The binder in this series, a nanobody, covered a mostly helical surface of a MalT-like TPR region domain-containing protein from Bryopsida, where aliphatic side chains lie among polar and charged ones. All structures and outcomes described here were predicted by a model, and none was measured.

Target sequence: MASLQASIEWCKEGNKDHELLLLLVKKQQAISLYDNNEVNSAKAKFEELLELERKEYGGSSVIIAETLKYLGDVHVALKDKTQAAKHYSRALHILRKQLGPIDKTVKQFEQYIKQLNL

Starting nanobody: QVQLVESGGGLVQPGGSLRLSCAASGFTVSDATFAWFRQAPGKEREGVSWLLMELGLTTYVDSVKDRFTISRHNANNTVYLQMNMLKPEDTAIYYCAALRFPKSGRGAPPELYWGQGTQVTVSS

Structure prediction before any mutation:
């Protein structure tokens, strides 16, 4: 099986679908930082990733919503309720717009945010 | 030993349906994200569908949107690609890719795995 570095090189061949795979790899790297309690490093990675995703897929893609959800989680861990709520609210807005307000994923995310008691 | 095994390809008439399977062993599908790629004769490999990391979100290349559905089934450790309303231009070898993240530690890189591919042929 190809290593992560070889997979990154394959994705850099300029194909738009390869670029999405590269963004998913970068997202996983940021999640790994978060899971290892490197919260500030994860924040920086998610912020960088958000800009790349906006450039590639626009500001209303479900891809953006996922990254915003993780930025919300990061700010919960940093005890910044105001920023956490802001990121979650934006993620929820995108999901409602793209999937519809009664969609199962939207409802599950609403419950997730509610349980955080922000 | 990590392994991805694709199945479910075959010959189908235009307008038909197929369900591709990507059975994973050596890791739990909930610990990875997945994508399907395809390569038509004489063309570069292109991404088809992706499971995103969280909330069960999915995305698709425009040419298959509303016809193809990627899904994860944890109970049988398998990812599926349901392909409906198939067209001759969907003819390709379809590959499953998994991006797996080790839970442990320090600098362990994510791992990307590919299956061997399964042929889908759409012809009258």

Residues are numbered sequentially along each chain, not by an antibody scheme. Each step changed the incumbent, the best design up to that point.

## Step 1: L55V+Y113T

These changes shortened a CDR2 leucine and removed a CDR3 aromatic ring. The starting design had no reliable placement on the target, so neither old residue had assignable contacts. The variant ranked worse and was dropped. It too lacked a dependable pose, leaving no contacts to explain the result.

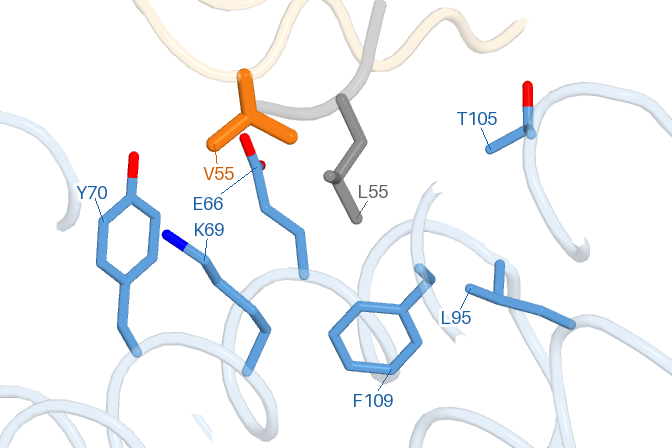
L55V near target E66, K69 and F109, with the old side chain gray, the new one orange and target residues blue. Only one of the repeated predictions is pictured each time, with dashes for its possible hydrogen bonds; the text counts only contacts that most of the models share.

## Step 2: S104G+G105S

A serine and a glycine traded places in CDR3 of the still unplaced starting design. Predicted affinity increased greatly, and this variant became the incumbent. Neither new residue held a steady target contact. Since glycine allows backbone angles that other residues disfavor, moving it may have let the loop take a more suitable shape.

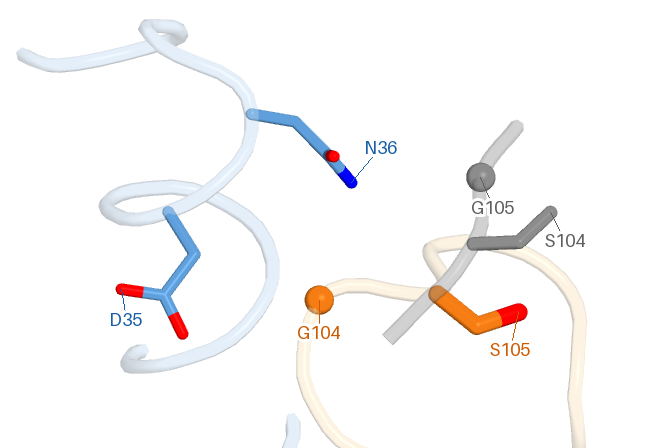
S104G+G105S beside target D35 and N36.

## Step 3: L99N+Y113F

In CDR3, L99 lay against target L24 and V25, while Y113 had no consistent partner. The pair was predicted to be severely damaging and was discarded. The model could no longer place the binder reliably. A polar amide facing two aliphatic side chains was a plausible cause, although the lost tyrosine hydroxyl was not tested separately.

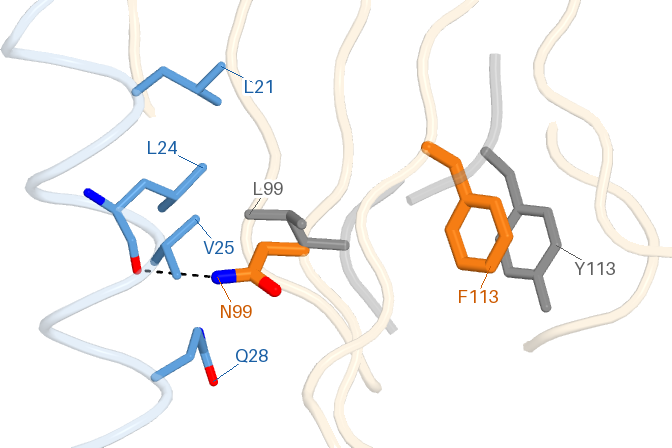
L99N+Y113F, with target L21, L24, V25 and Q28.

## Step 4: F101M+R106T

Also in CDR3, F101 rested on target Q28, and R106 formed a salt bridge with target E38. The variant was a better predicted binder and took over as incumbent. M101 reached target Q28 and S32, and T106 met target N36.

Elsewhere, binder W50 shifted from target D17 to L24, binder T33 gained a hydrogen bond to target Q28, and an unfavorable approach between binder E46 and target D17 disappeared. This reseating may have outweighed the lost salt bridge.

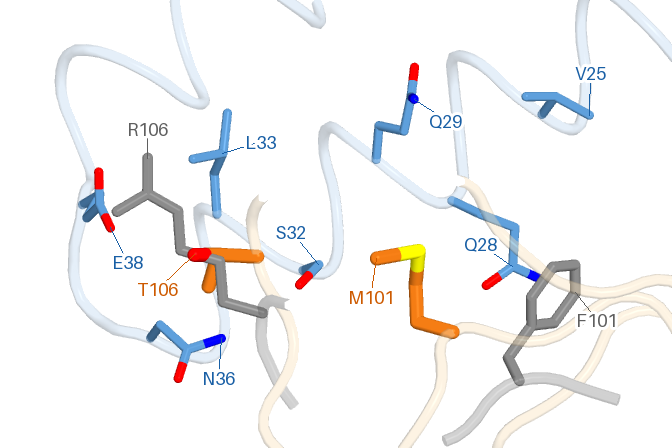
F101M+R106T among target Q28, S32, N36 and E38.

## Step 5: M53G+E54G

Both CDR2 residues hydrogen-bonded to target E66 through the backbone. E54 also lay against target E66 and Y70, hydrogen-bonded to Y70 and formed a salt bridge with target K69. The double glycine ranked far worse, so the incumbent stayed. G54 kept its backbone bond, but G53 only grazed E66, and binder L55 lost target F109. Adjacent glycines may have left the loop too flexible.

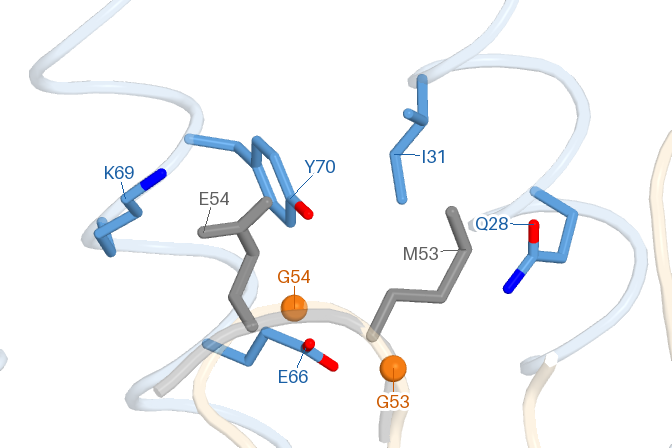
M53G+E54G near target E66, K69 and Y70.

## Step 6: A32L+T59D

A32 in CDR1 made marginal contact with target Q28, and T59 in CDR2 leaned on target I63. Predicted affinity fell sharply, and neither change was kept. No trustworthy pose remained. Leucine may have crowded its site, or aspartate may have placed a charge against the nonpolar isoleucine.

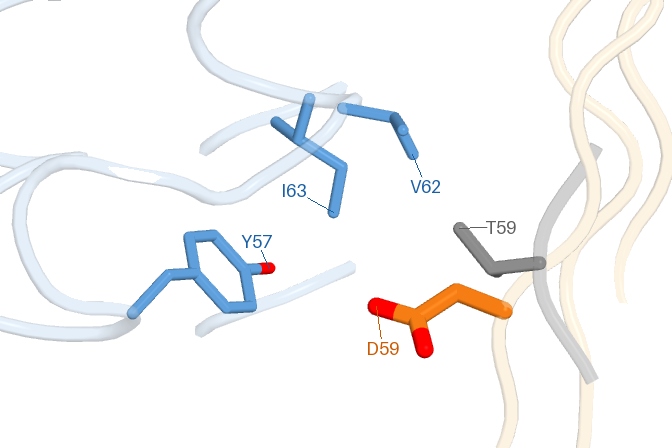
T59D beside target Y57, V62 and I63.

## Step 7: L52F+L99W

Two leucines became aromatic. L52 in CDR2 touched target I63 and E66, while L99 covered target L21, L24, V25 and Q28 and made a backbone hydrogen bond to Q28. The result, a much poorer predicted binder, was set aside. Its placement was uncertain, perhaps because large, flat rings could not fit where branched leucines had.

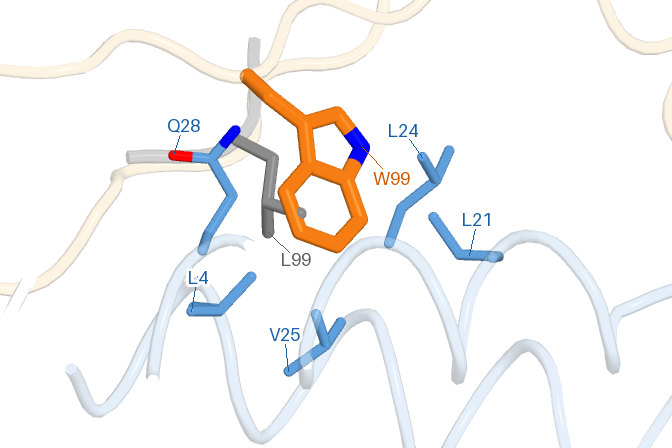
L99W facing target L21, L24, V25 and Q28.

## Step 8: M53S+T106R

M53 made its backbone bond to target E66, and T106, here returned to arginine, touched target N36. This combination ranked far below the incumbent and was rejected. R106 contacted N36 without recovering the E38 salt bridge. S53 only brushed target Q28 and E66, and binder L55 and L57 lost target F109 and E66, respectively. The resemblance to step 5 suggested that methionine helped support CDR2, though neither step isolated it.

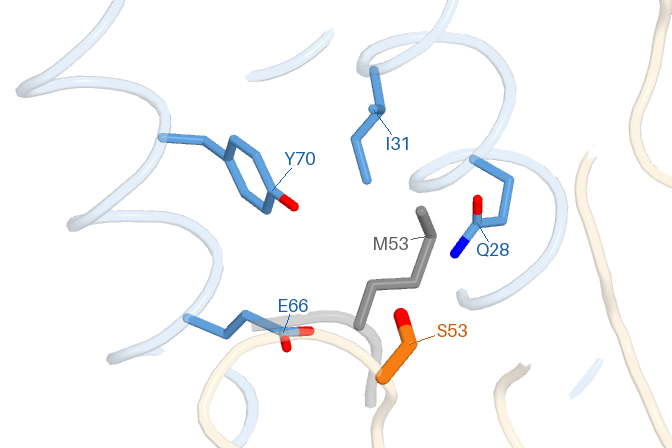
M53S near target Q28, I31, E66 and Y70.

## Step 9: E54G+M101S

E54 still engaged target E66, K69 and Y70, and M101 lay on target Q28 and S32. Together the changes were predicted to be advantageous, giving a new incumbent. G54 made a backbone hydrogen bond to Y70, and S101 hydrogen-bonded to Q28, replacing bonds from binder T33 and L99. Binder G107 gained a backbone bond to target S32, and framework F37 reached target W10.

Smaller residues may have let the loops settle closer. The K69 salt bridge was dispensable here, and the presence of E54G in this design pointed to M53G, alone or in combination, as the trouble in step 5.

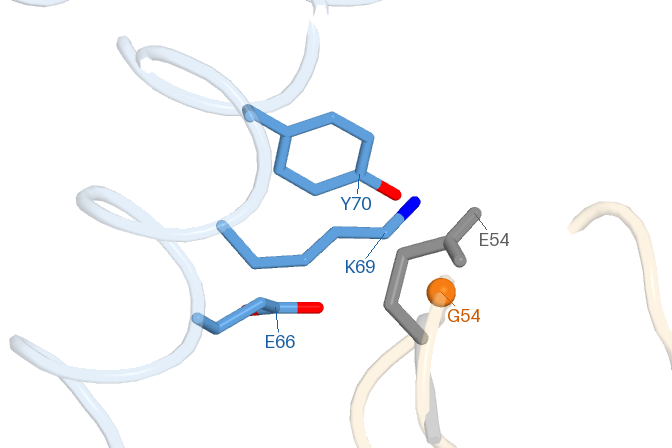
E54G beside target E66, K69 and Y70.

## Step 10: L57F+L99K

L57 in CDR2 nestled against target V62, E66 and L95, and binder L99 against target L24 and V25. A large drop in predicted affinity left the incumbent in place. The variant had no credible pose. Burying lysine against aliphatic residues would be costly, and phenylalanine may also have been too bulky.

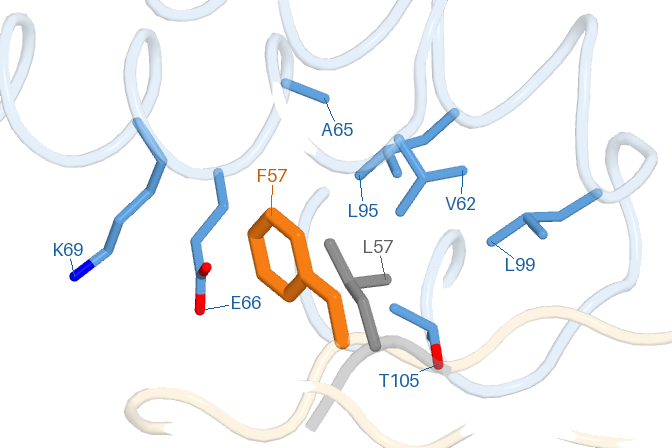
L57F among target V62, E66, L95 and L99.

## Step 11: S101L+A108P

S101 touched and hydrogen-bonded to target Q28, while A108, further along CDR3, skimmed target Q29 and S32. The pair ranked far worse and was abandoned. The model found no convincing placement. Leucine cannot make serine's side-chain hydrogen bond, but earlier incumbents had managed with phenylalanine and methionine there, so proline's backbone restriction was also suspect.

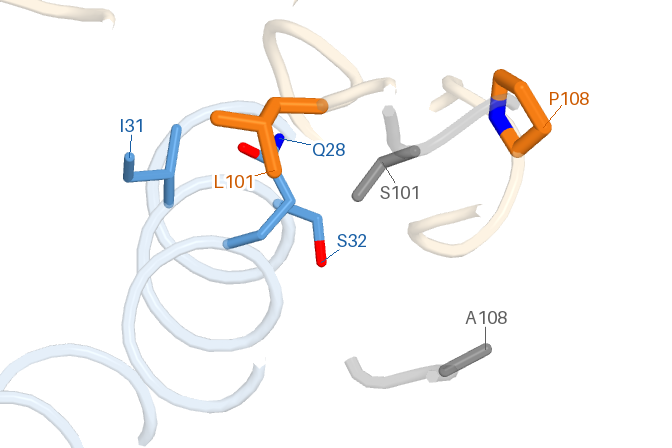
S101L+A108P laid onto the earlier design's pose, with target Q28, I31 and S32.

## Step 12: L57Y+Y113F

L57 contacted target V62, E66 and L95, and Y113 now rested on target M1. These changes were predicted to be strongly damaging and were not retained. F113 still met M1. Y57 kept V62 and reached target L99 but lost E66 and L95, while binder L52 lost target I63 and M53 lost its backbone bond. The larger ring probably displaced CDR2.

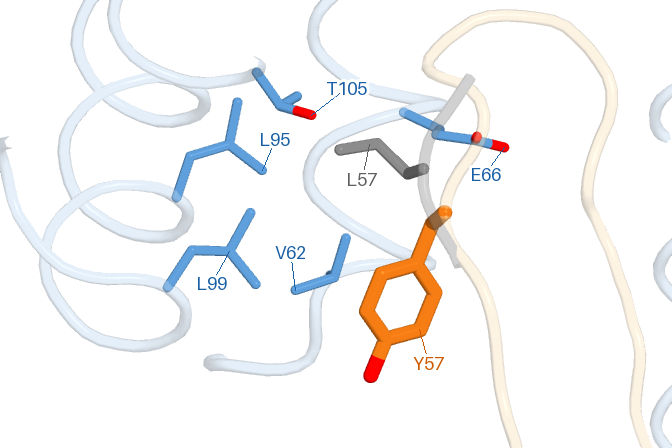
L57Y near target V62, E66, L95 and L99.

## Step 13: L55S+L112V

L55 lay against target K69 and F109, and L112 in CDR3 spanned target L4, S7 and L21. Shortening both produced a far poorer predicted binder, and the incumbent held. S55 had no lasting contact, V112 retained only S7, and binder L52, M53 and L57 each lost an interaction. Both leucines probably supplied reach to nonpolar patches that the replacements lacked.

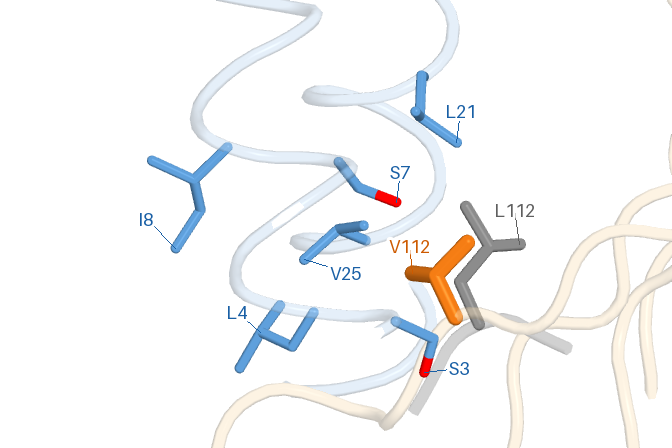
L112V beside target L4, S7 and L21.

## Step 14: L55F+G107D

L55 touched target K69 and F109, and G107 made backbone hydrogen bonds to target Q29 and S32. Predicted affinity decreased, so the variant was passed over. F55 kept both partners and added target Y112, whereas D107 had no stable contact. Giving position 107 a charged side chain likely prevented the close backbone approach, though the phenylalanine's own effect remained unknown.

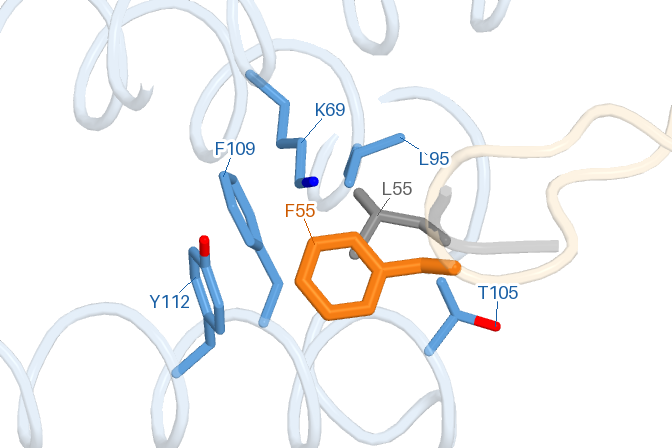
L55F among target K69, F109 and Y112.

## Step 15: L99T+Y113W

Binder L99 sat on target L24 and V25, and Y113 on target M1. The variant ranked much worse and was not adopted. Once again the pose became unreliable. Threonine is shorter and more polar than leucine and may have covered the patch poorly, while tryptophan may have added unwelcome bulk.

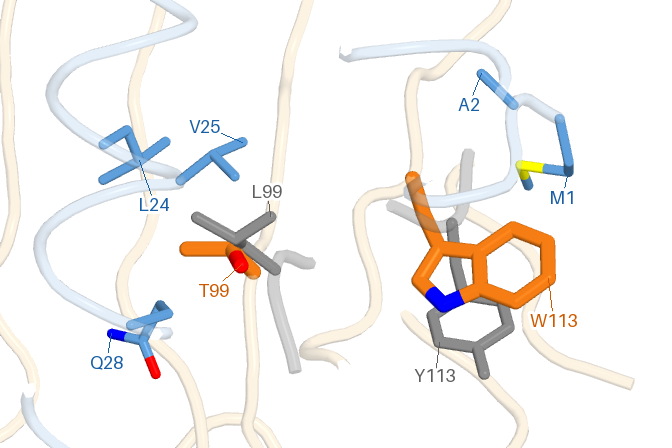
L99T+Y113W, with target M1, L24, V25 and Q28.

## What the predictions favor

The best design came from step 9 and carried E54G+F101S+S104G+G105S+R106T relative to the start. It ranked far better than the starting nanobody, and its interface was predicted with confidence.

Final sequence: QVQLVESGGGLVQPGGSLRLSCAASGFTVSDATFAWFRQAPGKEREGVSWLLMGLGLTTYVDSVKDRFTISRHNANNTVYLQMNMLKPEDTAIYYCAALRSPKGSTGAPPELYWGQGTQVTVSS

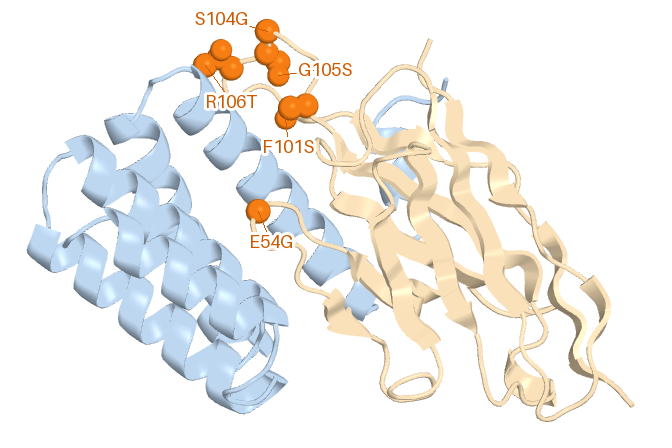
The whole final complex, with the target pale blue, the binder pale orange and side chains differing from the start as orange spheres.

The predictions favor leucine-sized nonpolar side chains on the target's aliphatic patches: binder L99 on target L24 and V25, L112 on L4 and L21, L52 on L24 and I63, and L57 on V62 and L95. Binder L55 covers target K69 and F109. Aromatics serve elsewhere, with binder W50 on target L20, L21 and L24, F37 and W114 on W10, and Y113 on M1.

At the polar sites, the predictions favor small residues and backbone hydrogen bonds. Binder S101 bonds to target Q28, G107 to Q29 and S32, and G54 to Y70, while S105, preceded by G104, joins T106 at N36. Binder M53 is the larger exception, with a backbone bond to target E66. Neither the K69 nor the E38 salt bridge needs to be preserved.

Because changes came in pairs, the cautions are inferences. The predictions argue against polar, charged or much larger residues at binder position 99, aromatic rings at 52 and 57, shorter side chains at 53, 55 and 112, aspartate at 59 or 107, and proline at 108.